The starting design is a 125-residue nanobody against the RCK N-terminal domain of TrkA, a Trk system potassium uptake protein from Haemophilus influenzae. All structures and binding outcomes here are computed predictions, not experimental measurements.

Target: YKRVMIVGGGNVAFGVAKRLENSCTVKLIERDSNRAQALAEKLPKTLVFNGDASDQNLLFEEHIESVDVFLSLSSDDEANIMSALLAKRLGAKKAMVLIQRIAYINLIQGGTIDIAV

Starting design: DVQLVESGGGLVQPGGSLRLSCAASGFTFSNYAMGWFRQAPGKEREFIGAIDRSGDKTYYAISERGRFTISRDNSKNTLYLQMNSLRPEDTAVYYCAANRLGYLQMGRPEYLRYWGQGTLVTVSS

Numbering runs sequentially along each chain, not by an antibody scheme. The binder's CDR3 lies along a target strand, with R100 and G102 pairing backbone to backbone with target N50 and V48. Binder L101 and Y111 rest on the strand's side chains, while Y103, L104 and Q105 meet the target helix spanning Q37 to E41. Binder Y32, R100, R113 and Y114 gather around target E61 on another helix, and R53 and K57 of CDR2 hydrogen-bond to target N50 and N34.

## Mutant 1: Y111→V

Y111→V in CDR3 is predicted to be tolerated, ranking about level with the start. Valine rests against target L47 as the tyrosine does, so a smaller hydrophobic group appears sufficient here. The starting design remains the current lead.

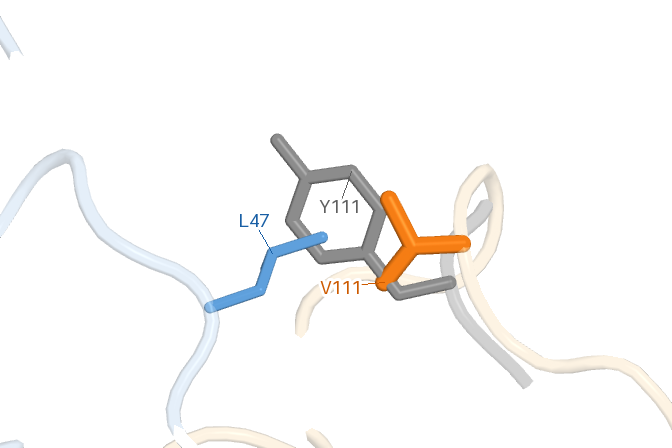
Y111→V beside target L47, with the old side chain in gray, the new one in orange and target residues in blue. The close-ups each come from a single predicted structure, whose polar contacts are dashed; only those that persist from model to model count as bonds in the text.

## Mutant 2: G102→L

G102→L ranks better and becomes the current lead. Leucine keeps the backbone hydrogen bond to target V48 and adds packing against A36 and Q37 on the target helix, although binder Y103 loses its packing on Q37. The gain may come from the new contacts or from replacing a flexible glycine in a segment that pairs with a strand.

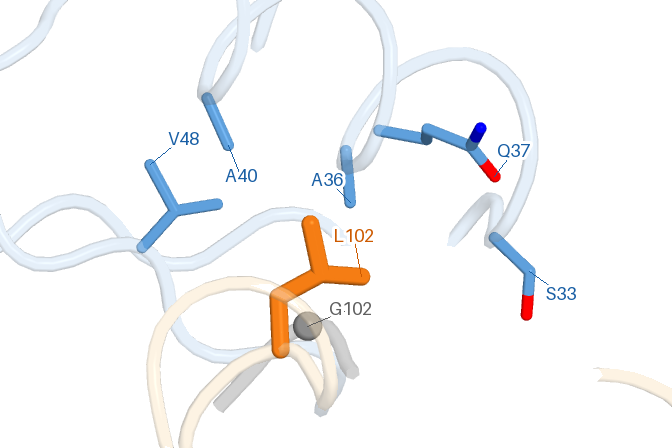
G102→L among target S33, A36, Q37, A40 and V48.

## Mutant 3: L102→S

L102→S is predicted to strengthen binding further and is carried forward. Serine gives up leucine's helix contacts but keeps the backbone bond to target V48. Meanwhile, binder Y103 and L104 settle against target Q37 and E41, and binder R53 gains a hydrogen bond to target N50. A small side chain may restrain the backbone more than glycine while leaving its neighbours room.

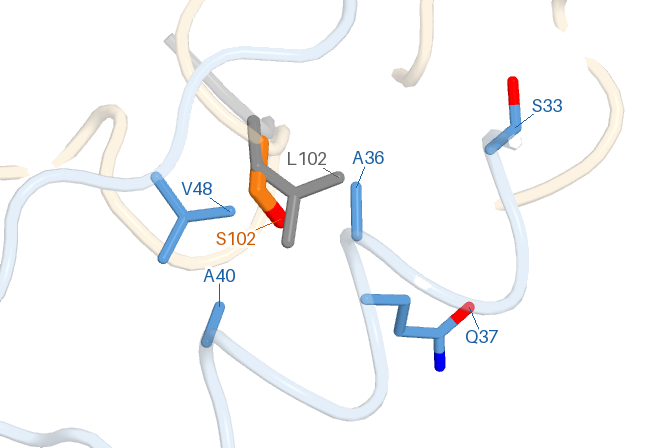
L102→S with target S33, A36, Q37, A40 and V48.

## Mutant 4: R100→K

R100→K ranks far worse, so arginine stays. Lysine preserves the backbone pairing with target N50, the salt bridge to D55 and the packing on L58, but loses the salt bridge to E61. Arginine's broad guanidinium group can probably span the two target acids in a way that lysine's single amine cannot.

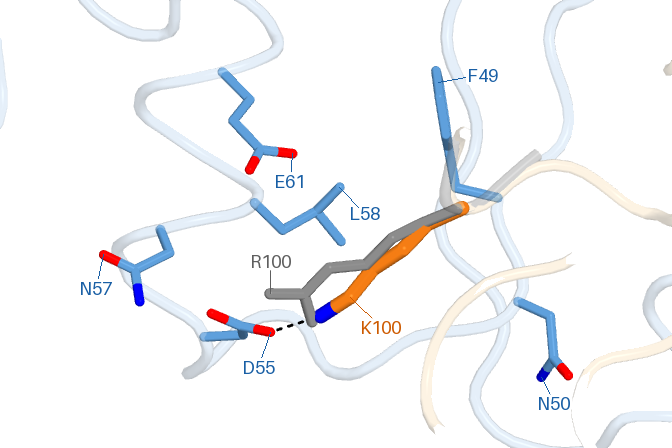
R100→K near target N50, D55, L58 and E61.

## Mutant 5: Q105→K

Predicted binding is essentially unchanged by Q105→K. Glutamine hydrogen-bonds to the backbone of target T46 and V48, whereas lysine reaches the backbone of A40, L43, P44 and T46. Both lie against target A40, which binder L104 now also contacts. The carbonyls where this helix runs into a loop seem to accept either donor, and the current lead keeps Q105.

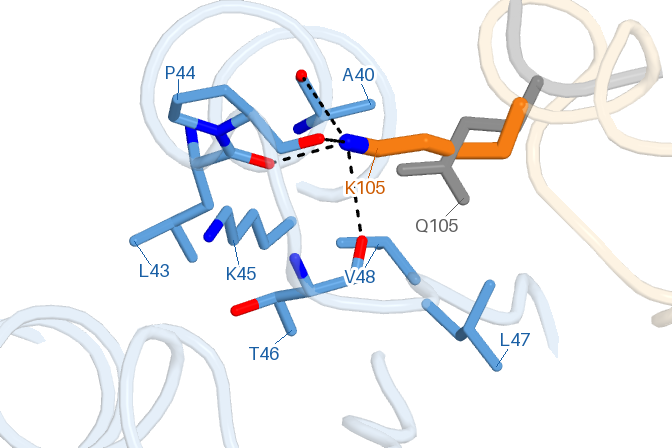
Q105→K beside target A40 and the stretch from L43 to V48.

## Mutant 6: L104→I

L104→I is predicted to be advantageous and joins the current lead. Isoleucine retains contact with target Q37 and E41 and adds A40, while binder R53 loses its hydrogen bond to target N50. Branching closer to the backbone may fit this helix face more snugly.

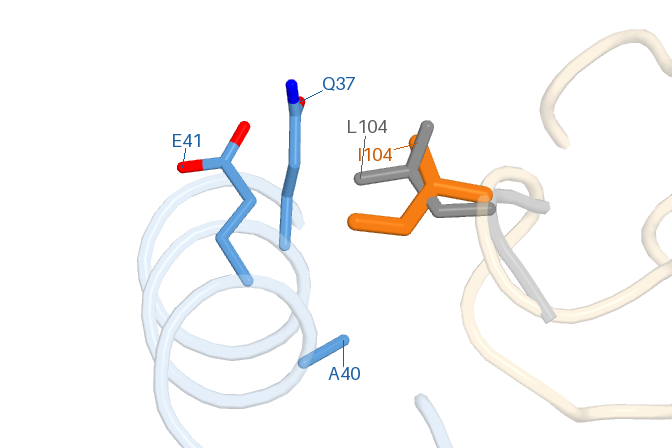
L104→I against target Q37, A40 and E41.

## Mutant 7: Y32→L

In CDR1, Y32→L is predicted to weaken binding and is set aside. Tyrosine both leans on target E61 and hydrogen-bonds to it, while leucine makes no lasting contact with the target. The shorter side chain, lacking a hydroxyl, apparently has little to offer this acidic residue.

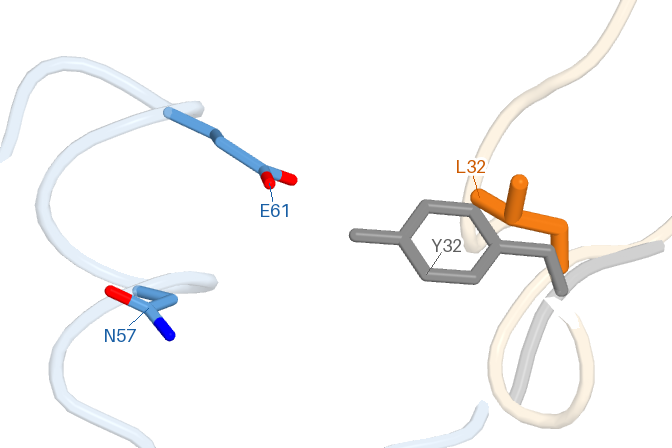
Y32→L near target N57 and E61.

## Mutant 8: R53→W

The CDR2 change R53→W ranks far worse and is dropped. In the current lead, arginine only grazes target S33 and N50. Tryptophan packs against N50 and hydrogen-bonds to it, and binder Q105 gains contact with target L47. These added contacts do not explain the result, though the ring's bulk or the lost charge may matter.

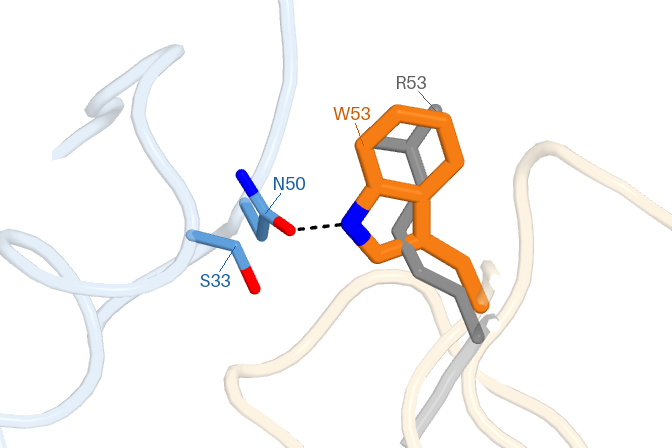
R53→W beside target S33 and N50.

## Mutant 9: N99→P

N99→P is predicted to be severely damaging and is not kept. Asparagine only brushes target F49 and E62, and the mutant cannot be placed reliably on the target, so its contacts are unknown. Proline restricts the backbone and removes an amide hydrogen, which could distort CDR3 just before its strand-pairing segment.

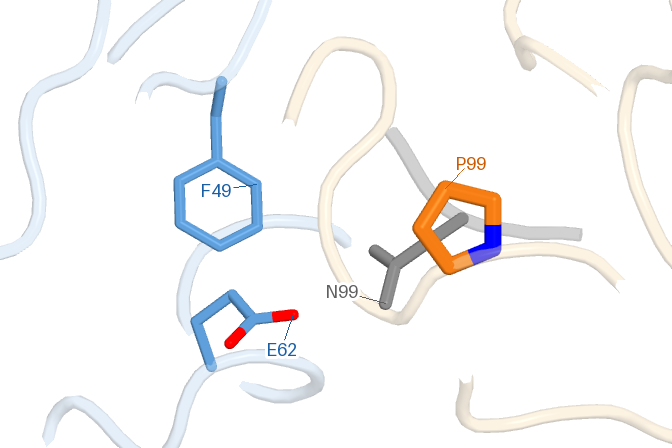
N99→P laid onto the earlier design's pose, near target F49 and E62.

## Mutant 10: I104→V

I104→V ranks about the same as the current lead, which retains isoleucine. Valine still touches target Q37 but no longer packs against A40 or E41. Since this costs little, the branching shared by valine and isoleucine may matter more than the extent of their contacts.

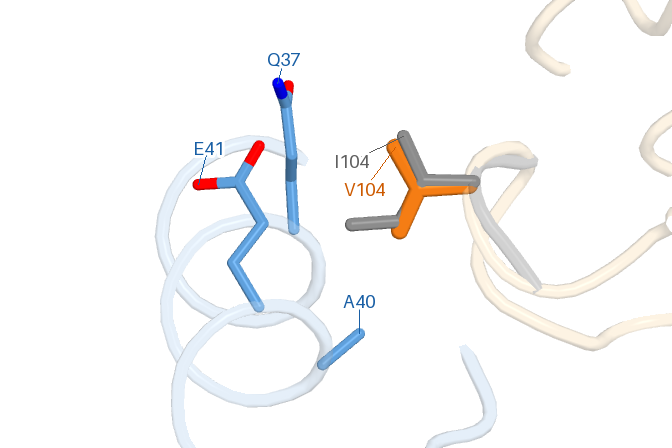
I104→V facing target Q37, A40 and E41.

## Mutant 11: S102→Y

S102→Y is predicted to weaken binding greatly, and serine stays. Tyrosine keeps the backbone bond to target V48, covers A36, Q37 and A40, and hydrogen-bonds to Q37. However, binder Y103 loses both its packing and its hydrogen bond with Q37, and binder K57 loses its bond to target N34. As with leucine, bulk here seems to win contacts at its neighbours' expense.

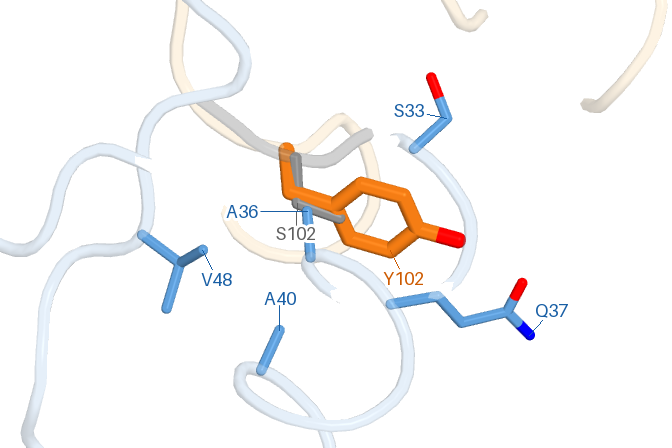
S102→Y among target S33, A36, Q37, A40 and V48.

## Mutant 12: Y103→H

Y103→H is predicted to be tolerated, with no clear gain or loss. Histidine still lies against target Q37 but lacks tyrosine's hydrogen bond to it, suggesting that a ring on this helix surface is enough. The current lead keeps Y103.

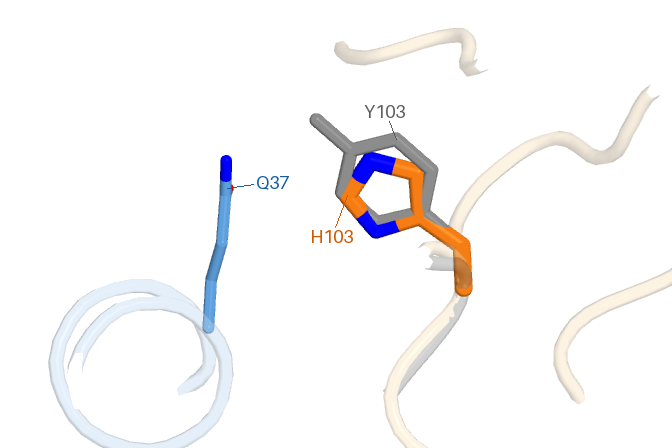
Y103→H against target Q37.

## Mutant 13: R108→P

With R108→P the design ranks far worse, so the change is discarded. This CDR3 arginine has no stable target contact in the current lead, although it reaches the backbone of target P44 in the starting design. The mutant's placement is too uncertain to read contacts from. Proline may disrupt the loop shape that presents the other residues.

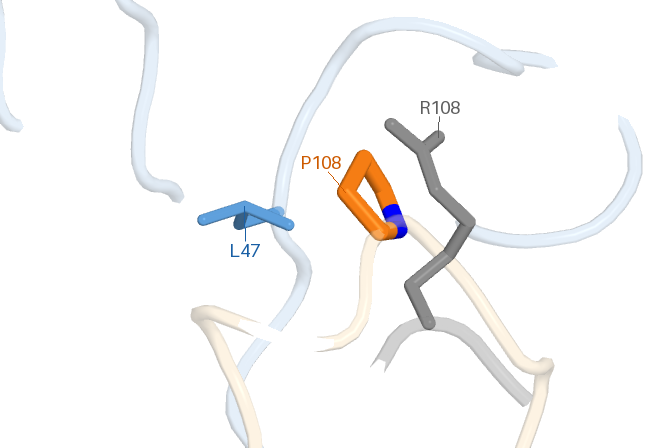
R108→P laid onto the earlier design's pose, with target L47.

## Mutant 14: N99→S

N99→S ranks better and becomes the current lead. Asparagine's glancing approach to target F49 and E62 gives way to no persistent contact. Binder R113 also loses its packing on target E61 and comes near the like-charged target K27. These contacts do not account for the gain, but a small, unconstrained residue may suit the loop's conformation.

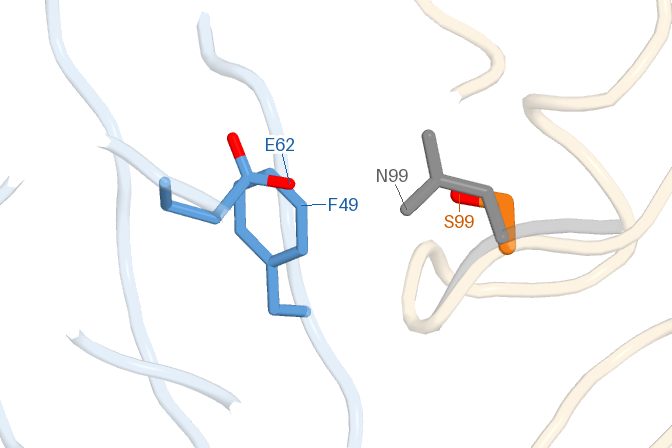
N99→S near target F49 and E62.

## Mutant 15: L101→G

L101→G is predicted to be highly damaging, and leucine is retained. Leucine covers target L47 and F49, whereas glycine only skims V48 and F49. Binder K57 and Y103 also lose hydrogen bonds to target N34 and Q37, and binder I104 comes off Q37. Removing this hydrophobic anchor probably exposes the strand's nonpolar patch and loosens the loop.

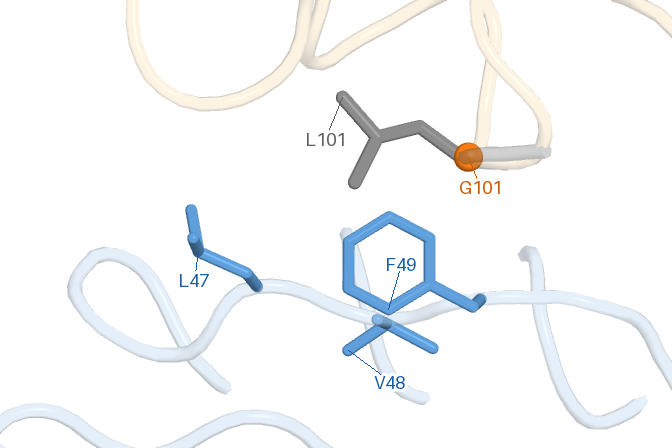
L101→G over target L47, V48 and F49.

## The final design

The best design overall is mutant 14, which carries N99→S/G102→S/L104→I relative to the start. It ranks far better than the start, and its interface is predicted with confidence.

Final design: DVQLVESGGGLVQPGGSLRLSCAASGFTFSNYAMGWFRQAPGKEREFIGAIDRSGDKTYYAISERGRFTISRDNSKNTLYLQMNSLRPEDTAVYYCAASRLSYIQMGRPEYLRYWGQGTLVTVSS

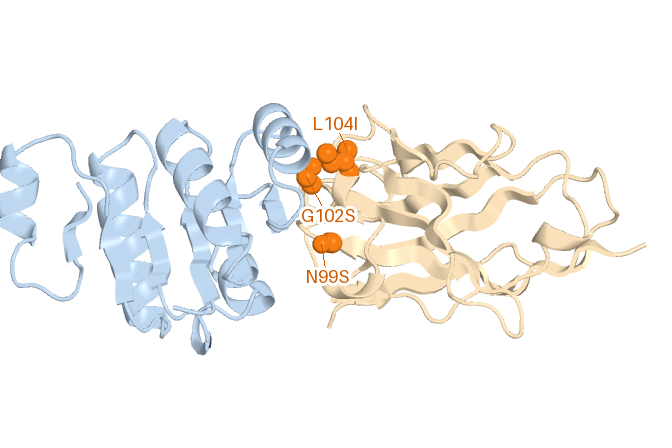
The final complex, with the target in pale blue, the binder in pale orange and side chains that differ from the start as orange spheres.

## What the target wants

The predictions favor a CDR3 that pairs its backbone with target V48 and N50 and lays a hydrophobic side chain, L101, over target L47 and F49. On the target's acidic patch, they prefer arginine to lysine at binder position 100 and tyrosine to leucine at 32. In the final model, binder Y32 and Y114 hydrogen-bond to target E61, while R100 keeps only its salt bridge to target D55, so spanning both acids may not be arginine's whole advantage.

Facing the target helix around Q37, the predictions favor a small serine at binder position 102 and a beta-branched isoleucine or valine at 104. Serine is also preferred at 99, despite making no steady contact. There is more latitude elsewhere on the binder: tyrosine or histidine at 103, glutamine or lysine as a donor at 105, and tyrosine or valine at 111.

The changes to avoid are proline at 99 or 108, glycine at 101, and large aromatics at 53 or 102, which rank far worse even though they make more contacts of their own.